# Supplementary Note: Sequential substitutions in a nanobody against a (2Fe-2S)-binding protein

A methionine in a surface loop was the most distinctive feature of this site: a flexible, nonpolar side chain with an arginine on one side and a glutamate on the other. The target was a (2Fe-2S)-binding protein from Pseudomonadota, possibly a single domain of it, and the binder was a nanobody. Structures and outcomes alike were computed, and no experiment stands behind either.

Target sequence: MAYIPLCKLRNLMEGEAAPFNVDGREIMVLWPEGGELKAYDGLCPHQKIPFSRGVFNGRYLTCTAHDWVFDGRNGECRQGQDCTLTTYPLRVVEGMVEIELA

Starting nanobody sequence: EVQLVESGGGLVQAGDSLRLSCTASGRTSSIYAMAWFRQAPGKEREFVSVIRWSRGSTDYADSVRGRFSISADSAKNTVYLQMNSLKPEDTAVYYCAVLTERRVFLAGNEGIYDHWGQGTQVTVSS

A model of the two together, with the target as the first chain:
């Protein structure tokens, strides 16, 4: 699998979560405060609700359907069921954020 | 909850400048970012510019970068779009949009903005 471009790094900011749709696949890229860029599946495991409708506070990503809460640094569920978000490798090359999809 | 009123549109000649304003009222303490979009006749609405309220960072569509400048007066809950060196291609209805403090944000994604203004017409004649 190869890396493909998502966006320019300048389009992202620490403390924010950015939703993308890549060939029909929902992706959530987030930058936790004090942490590194992370890419996760853009759909909450509970009922596949898009995280783009949710809330990110700079560390925790909350799905709005049943208030499942995930730690943005590692994708681990903090409130909800015992699960972890699917993650994808990211890299930054000459100001471009690239992702490797399975 | 948040109401947005745009002003400053009008008819100008190519090469002219124009300044748009968008004033927010209501629950303005929750504003995270304010943006300008535009829609030309027969085209999809497109991103123009954004400013993040507390951080002051700005971004622009490539088609306007270097000609347009976004700024904010937080005391007045107002964002401005200074449009210089206007071209006929800039003719459009310009919309103001606001994102409140969800921090789920990508500037060009229309779906993340919570509230929209009614729009103001800008017409640039050759």
């Amino acid at each position: 699998m190869a890396y493909i471009p998502l966006c320019k790094l300048r389009n992202l900011m620490e403390g924010e979560a950015a939703p993308f749709n890549v060939d029909g696949r929902e992706i959530m890229v987030l930058w936790p405060e004090g942490g590194e860029l992370k890419a996760y599946d853009g759909l909450c495991p509970h009922q596949k609700i898009p995280f783009s409708r949710g809330v990110f506070n700079g560390r925790y990503l909350t799905c709005t359907a049943h208030d499942w809460v995930f730690d943005g640094r590692n994708g681990e569920c903090r409130q909800g069921q015992d699960c972890t978000l699917t993650t994808y490798p990211l890299r930054v090359v000459e100001g471009m954020v690239e992702i490797e999809l399975a | 909850e948040v109401q947005l009123v745009e002003s400053g549109g009008g008819l100008v000649q190519a090469g002219d400048s124009l300044r748009l304003s968008c004033t927010a009222s209501g629950r303005t303490s929750s504003i995270y970012a304010m943006a300008w979009f535009r829609q030309a006749p027969g085209k999809e609405r497109e991103f123009v510019s954004v400013i993040r309220w507390s951080r002051g960072s700005t971004d622009y569509a490539d088609s306007v970068r270097g000609r347009f400048s976004i700024s904010a007066d937080s005391a007045k809950n107002t964002v401005y779009l200074q449009m210089n060196s206007l071209k006929p291609e800039d003719t459009a209805v310009y919309y103001c949009a606001v994102l409140t403090e969800r921090r789920v944000f990508l500037a060009g994604n229309e779906g993340i903005y919570d509230h929209w203004g009614q729009g103001t017409q800008v017409t640039v004649s050759s």

Residues are numbered sequentially along each chain as shown, not by an antibody scheme. The methionine was target M13. Near it lay R10 and N11 on a helix, E16 to P19 on a strand, and a second nonpolar patch formed by F51, V55 and F56. In the starting model, binder R52 and R55 from CDR2 lay against M13, and R52 also formed a salt bridge with target E16. CDR3 supplied V104, F105 and L106 to the target's nonpolar surfaces. Each design below was compared with the running best, which changed only when a design improved on it.

## 1. F105Y

With the running best as the baseline, F105Y was predicted to lower affinity for the target. Binder F105, in CDR3, had packed against target E16, while its backbone hydrogen-bonded to the backbone of A17. The tyrosine variant gave no reliable modelled placement, so its own contacts cannot be described. Tyrosine keeps the aromatic ring but adds a polar hydroxyl, which was perhaps poorly accommodated here. The starting design was retained.

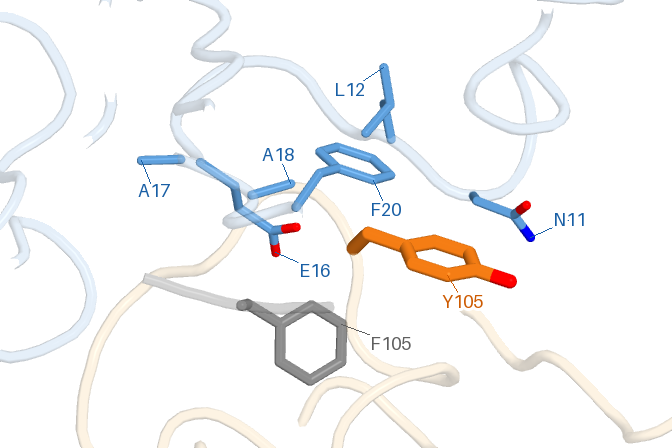
F105Y laid onto the earlier design's pose, with the old side chain in gray, the new one in orange, and target residues N11, L12, E16, A17, A18 and F20 in blue. The close-ups each come from a single predicted structure, whose polar contacts are dashed; only those that persist from model to model count as bonds in the text.

## 2. S57Y + F105Y

Per the computation, S57Y + F105Y appeared to compromise binding. Binder S57, in CDR2, had made only slight contact with target M13, and F105 held the same position beside E16 and A17 as before. Neither new tyrosine could be placed with confidence. F105Y had already been unfavorable alone, and a larger aromatic residue at 57 did not rescue it; whether S57Y helped or harmed by itself remained open. The starting design was still the running best.

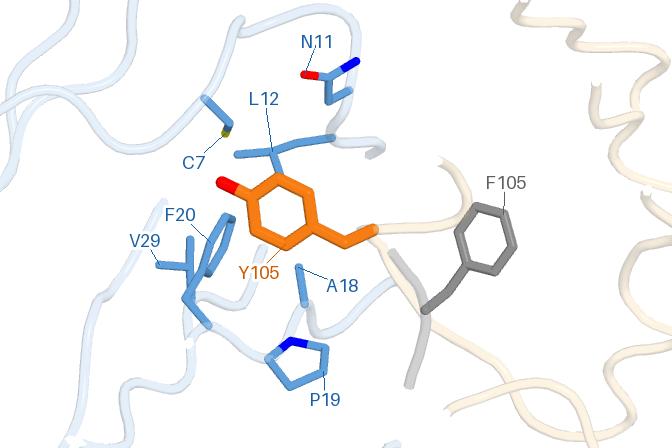
F105Y from the paired design laid onto the earlier design's pose, with target residues C7, N11, L12, A18, P19, F20 and V29.

## 3. D59E + I112F

As a result of D59E + I112F, affinity toward the target was predicted to be gained. Binder D59, in CDR2, had only grazed target R10 and N11; E59 packed against N11 and hydrogen-bonded to it. In CDR3, I112 had made slight contact with target P19, whereas F112 packed against it. Elsewhere, S57 gained packing on M13 and D62 a salt bridge with K8, while R52 lost its packing on E16. Glutamate keeps the negative charge on a longer side chain, and phenylalanine offers a broad nonpolar surface, so both changes plausibly suited their neighbors. Their separate shares were not resolved. Both substitutions were carried forward.

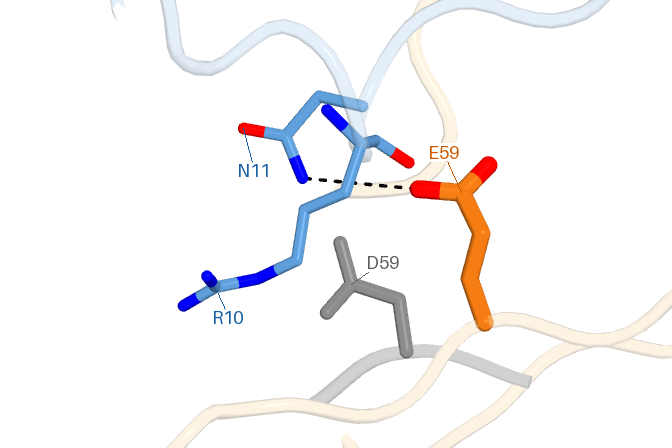
D59E beside target residues R10 and N11.

## 4. V104F

The model suggested that V104F left affinity for the target higher than before. Binder V104, in CDR3, had packed against target P19, S52, V55 and F56. F104 kept those neighbors and also reached A17, A18, M28, F51, G54 and L61. The side chain of neighboring R103 gained hydrogen bonds to the backbone of S52 and R53, and E59 shifted its packing from N11 to R10. The likely reason for the gain was size: a larger nonpolar side chain covered more of a largely nonpolar surface. V104F joined the running best.

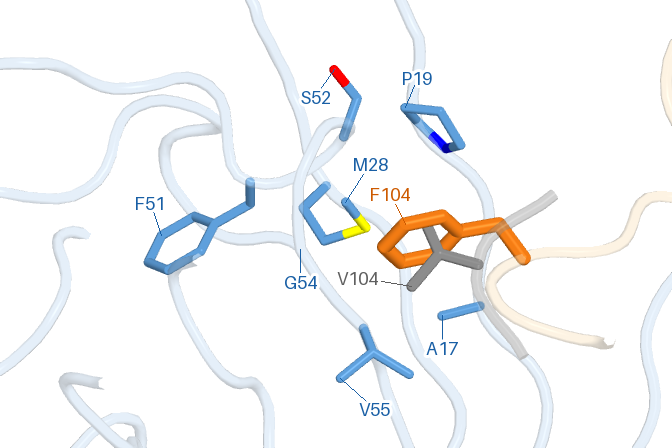
V104F among target residues A17, P19, M28, F51, S52, G54 and V55.

## 5. R102S + F104W

With the running best as the baseline, R102S + F104W was predicted to lower affinity for the target. The side chain of binder R102, in CDR3, had hydrogen-bonded to the backbone of target G15; S102 found no steady partner. W104 remained against A17, A18, P19, M28, F51, S52, F56 and L61 but lost G54 and V55. R103 regained a salt bridge with target E33 while giving up its hydrogen bonds to the backbone of S52 and R53. The shorter serine may have been unable to replace the arginine's contact, but the pair did not show which substitution cost more. Neither was kept.

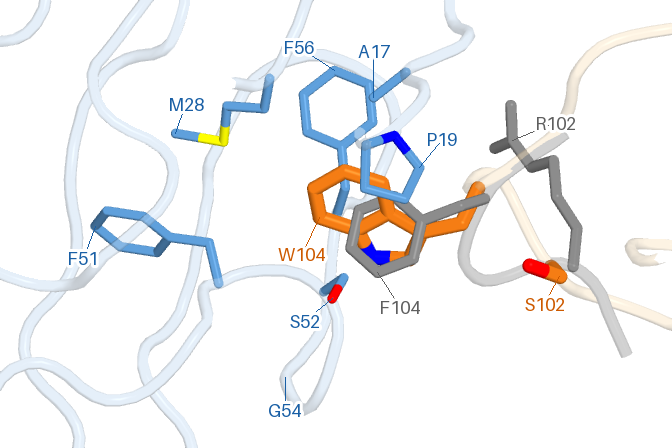
R102S and F104W with target residues A17, P19, M28, F51, S52, G54 and F56.

## 6. F104G + F105Y

Per the computation, F104G + F105Y appeared to compromise binding severely. Binder F104 had filled the patch between target P19, F51 and F56, and F105 had packed against E16 while its backbone bonded to that of A17. No dependable placement emerged for either replacement. Glycine has no side chain with which to cover that patch, a plausible contributor, although F105Y had already been unfavorable alone. The running best kept both phenylalanines.

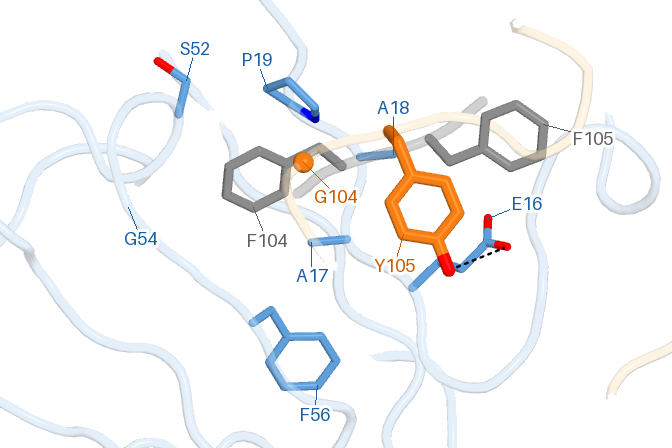
F104G and F105Y with target residues E16, A17, A18, P19, S52, G54 and F56.

## 7. R55G + R103F + F104I

As a result of R55G + R103F + F104I, affinity toward the target was predicted to be lost by a large margin. Binder R55 had packed on target M13, and its side chain had hydrogen-bonded to the backbone of E14. R103 had used its side chain to bond to the backbone of S52, R53 and G54, while F104 occupied the nonpolar patch. None of the three new residues was modelled with confidence. Two positive, hydrogen-bonding side chains and one aromatic ring disappeared together, which may explain the size of the loss without assigning it to one position. All three original residues stayed.

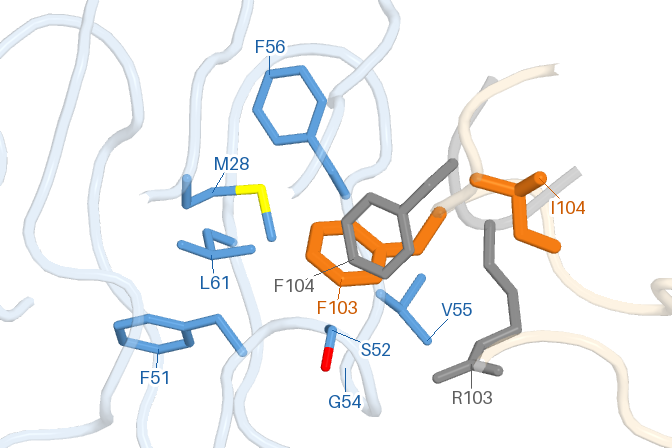
R103F and F104I with target residues M28, F51, S52, G54, V55, F56 and L61.

## 8. E59D + F112I

The model suggested that E59D + F112I left affinity for the target far lower than before. These substitutions restored the starting residues at both positions, now alongside F104. Binder E59 had packed on target R10 and F112 on P19; the replacements had no trustworthy modelled contacts. The result agreed with the earlier gain from the opposite pair, and the shorter acid and smaller nonpolar side chain may again have reached their neighbors less well. The two positions were still not separated. E59 and F112 were retained.

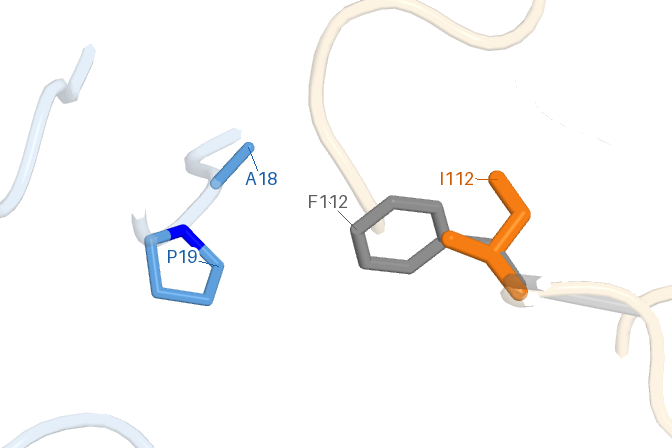
F112I laid onto the earlier design's pose, with target residues A18 and P19.

## 9. F104S + F105L + L106E

With the running best as the baseline, F104S + F105L + L106E was predicted to lower affinity for the target greatly. Binder F104 had covered the nonpolar patch, F105 had sat beside E16 and A17, and L106 had packed against C7, N11, L12, A18 and F20. No confident arrangement was found for the three replacements. Serine and glutamate put polarity and charge where the binder had offered nonpolar surface, a likely mismatch, though the combined design could not rank the three changes. None was carried forward.

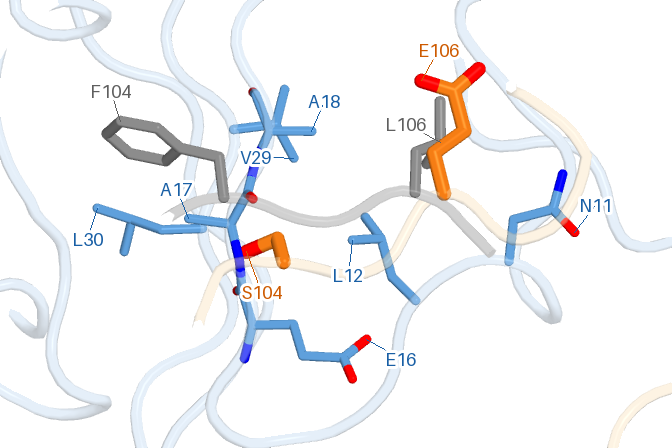
F104S and L106E laid onto the earlier design's pose, with target residues N11, L12, E16, A17, A18, V29 and L30.

## 10. R52I + R102Y + L106A

Per the computation, R52I + R102Y + L106A appeared to boost binding. Binder R52 had paired with target E16 and packed on M13; I52 kept only the M13 packing, while R55 took up a salt bridge with E16. R102 had used its side chain to reach the backbone of G15. Y102 instead packed on V55, and its side chain hydrogen-bonded to the backbone of F56. A106 made much slighter contact than L106 had, and D62 lost its salt bridge with K8. V50 and E59 both gained packing on M13. Nonpolar I52 suited the methionine, and the charge pairing with E16 was preserved through R55, but the gain belonged to the trio as a whole. All three substitutions entered the running best.

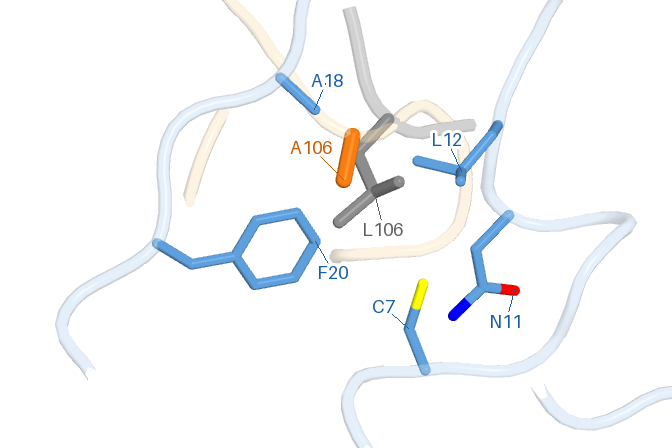
L106A with target residues C7, N11, L12, A18 and F20.

## 11. A107N

As a result of A107N, affinity toward the target was predicted to be lost by a large margin. Binder A107, in CDR3, had packed on target M13, and its backbone had hydrogen-bonded to the backbone of N11. The asparagine could not be placed reliably. Its larger, polar side chain was probably less suited than a small nonpolar one to a position against methionine. A107 was retained.

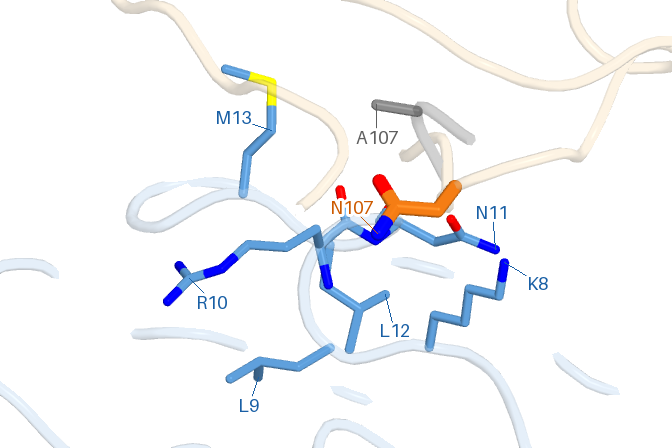
A107N laid onto the earlier design's pose, with target residues K8, L9, R10, N11, L12 and M13.

## 12. E59M + A107P

The model suggested that E59M + A107P left affinity for the target about where it was. Binder E59 had formed a salt bridge with target R10 and packed on R10 and M13; M59 packed on L12 and M13 instead. P107 also packed on L12 and M13 but lacked the backbone hydrogen bond to N11 that A107 had made. Added nonpolar contact may have offset the lost polar interactions. With no predicted gain, the running best kept E59 and A107.

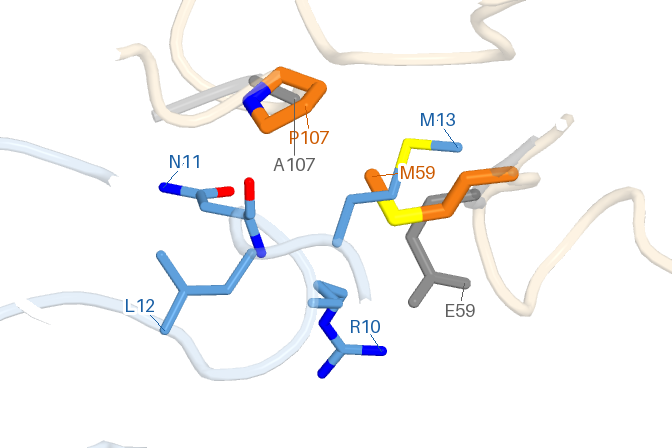
E59M and A107P with target residues R10, N11, L12 and M13.

## 13. F105Y + G108P

With the running best as the baseline, F105Y + G108P was predicted to lower affinity for the target greatly. The backbones of binder F105 and G108 had hydrogen-bonded to those of target A17 and N11, respectively. Neither substituted residue had a reliable modelled position. F105Y had failed to improve the starting design too, but the added effect of the rigid proline at 108 could not be isolated. Both original residues stayed.

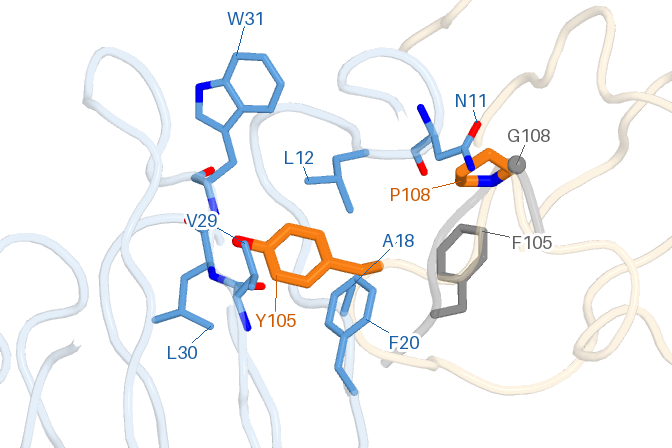
F105Y and G108P laid onto the earlier design's pose, with target residues N11, L12, A18, F20, V29, L30 and W31.

## 14. V50A + F105V

Per the computation, V50A + F105V appeared to compromise binding severely. Binder V50, in CDR2, had packed on target M13, and the backbone of F105 had bonded to that of A17. Confidence in the placement of both replacements was lacking. Each substitution reduced nonpolar bulk, which may have weakened the fit, but their effects were not separated. V50 and F105 remained.

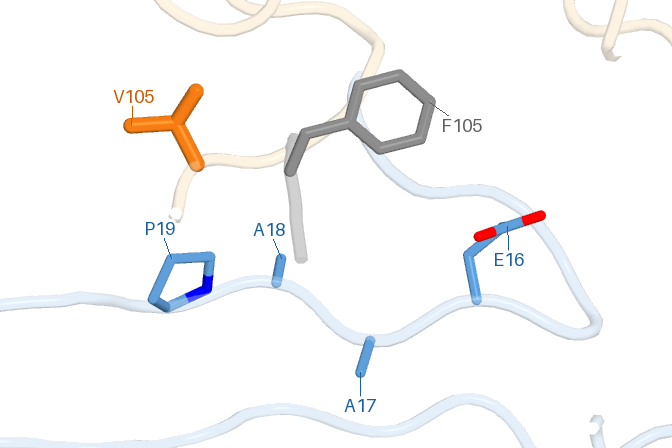
F105V laid onto the earlier design's pose, with target residues E16, A17, A18 and P19.

## 15. I52E

As a result of I52E, affinity toward the target was predicted to be lost by a large margin. Binder I52 had packed on target M13, close to where R52 had once paired with E16. No dependable contacts were modelled for E52. A negative charge was probably a poor match for a site containing both a nonpolar methionine and a negative glutamate. I52 was kept.

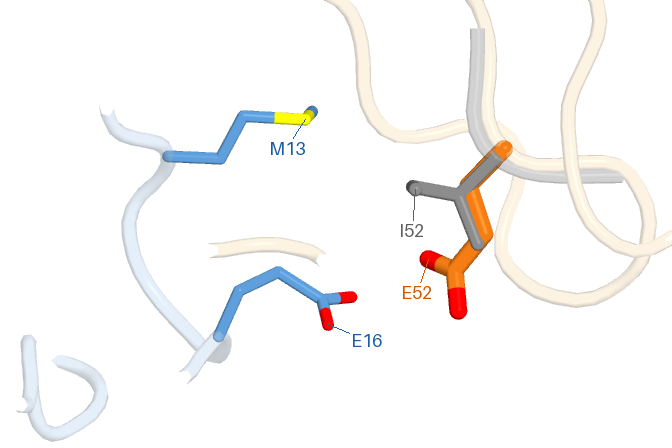
I52E laid onto the earlier design's pose, with target residues M13 and E16.

## 16. Y32F + E59M + A106L

The model suggested that Y32F + E59M + A106L left affinity for the target far lower than before. Binder Y32, in CDR1, had hydrogen-bonded to target E16 and packed on it; F32 kept only slight contact. M59 packed on R10, N11 and M13 but lost the salt bridge with R10. L106 packed on N11, A18 and F20, where A106 had made little contact, yet the backbone bond from G108 to N11 disappeared. Loss of the tyrosine's polar group was a plausible contributor, but the triple change did not isolate it. The running best was unchanged.

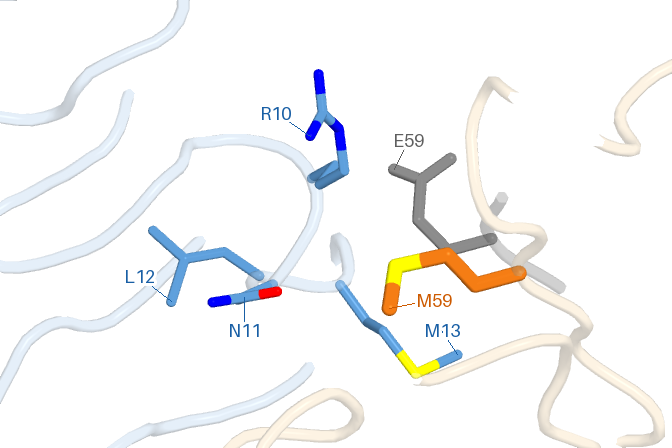
E59M with target residues R10, N11, L12 and M13.

## Final design

The overall best was the design reached with R52I + R102Y + L106A, which also carried D59E, I112F and V104F. It was predicted to bind far better than the starting design.

Final nanobody sequence: EVQLVESGGGLVQAGDSLRLSCTASGRTSSIYAMAWFRQAPGKEREFVSVIIWSRGSTEYADSVRGRFSISADSAKNTVYLQMNSLKPEDTAVYYCAVLTEYRFFAAGNEGFYDHWGQGTQVTVSS

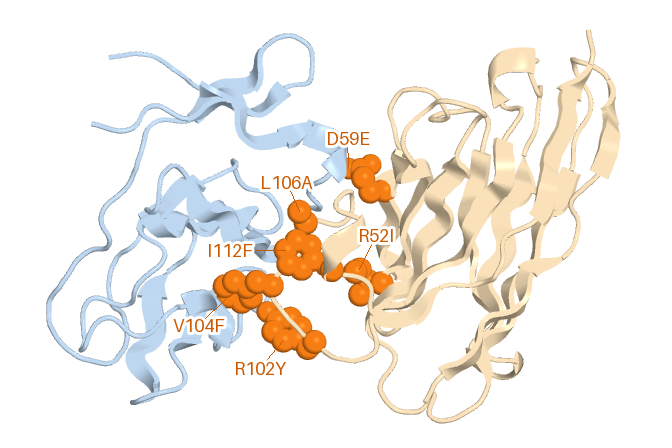
The whole final complex, with the target in pale blue, the binder in pale orange, and side chains that differ from the start as orange spheres.

## What this target wants from a binder

The predictions favored a large aromatic side chain at binder position 104, set against target P19, F51, V55 and F56. Phenylalanine improved on valine in isolation. Tryptophan, glycine, isoleucine and serine appeared only in losing combinations, so their individual costs remained uncertain. At 105, phenylalanine was favored over tyrosine, which was unfavorable alone; leucine and valine also lost, but in company.

Around target M13, the predictions favored nonpolar contact from V50 and I52, with R55 nearby to pair with E16. Position 52 tolerated arginine in earlier designs but strongly disfavored glutamate. Y32 also engaged E16 and was best left intact on present evidence. At 107, a small nonpolar residue was favored and asparagine was to be avoided; proline was tolerated alongside E59M.

Glutamate at 59 suited R10, and phenylalanine at 112 suited P19, though their benefit was shown only as a pair. Methionine at 59 was neutral in one combination and part of a large loss in another. Tyrosine at 102 and alanine at 106 were supported only together with I52. Overall, the predictions favored broad nonpolar cover over the two patches, positive charge toward E16 and negative charge toward R10, and counseled against placing polar or charged groups where the binder met nonpolar surface.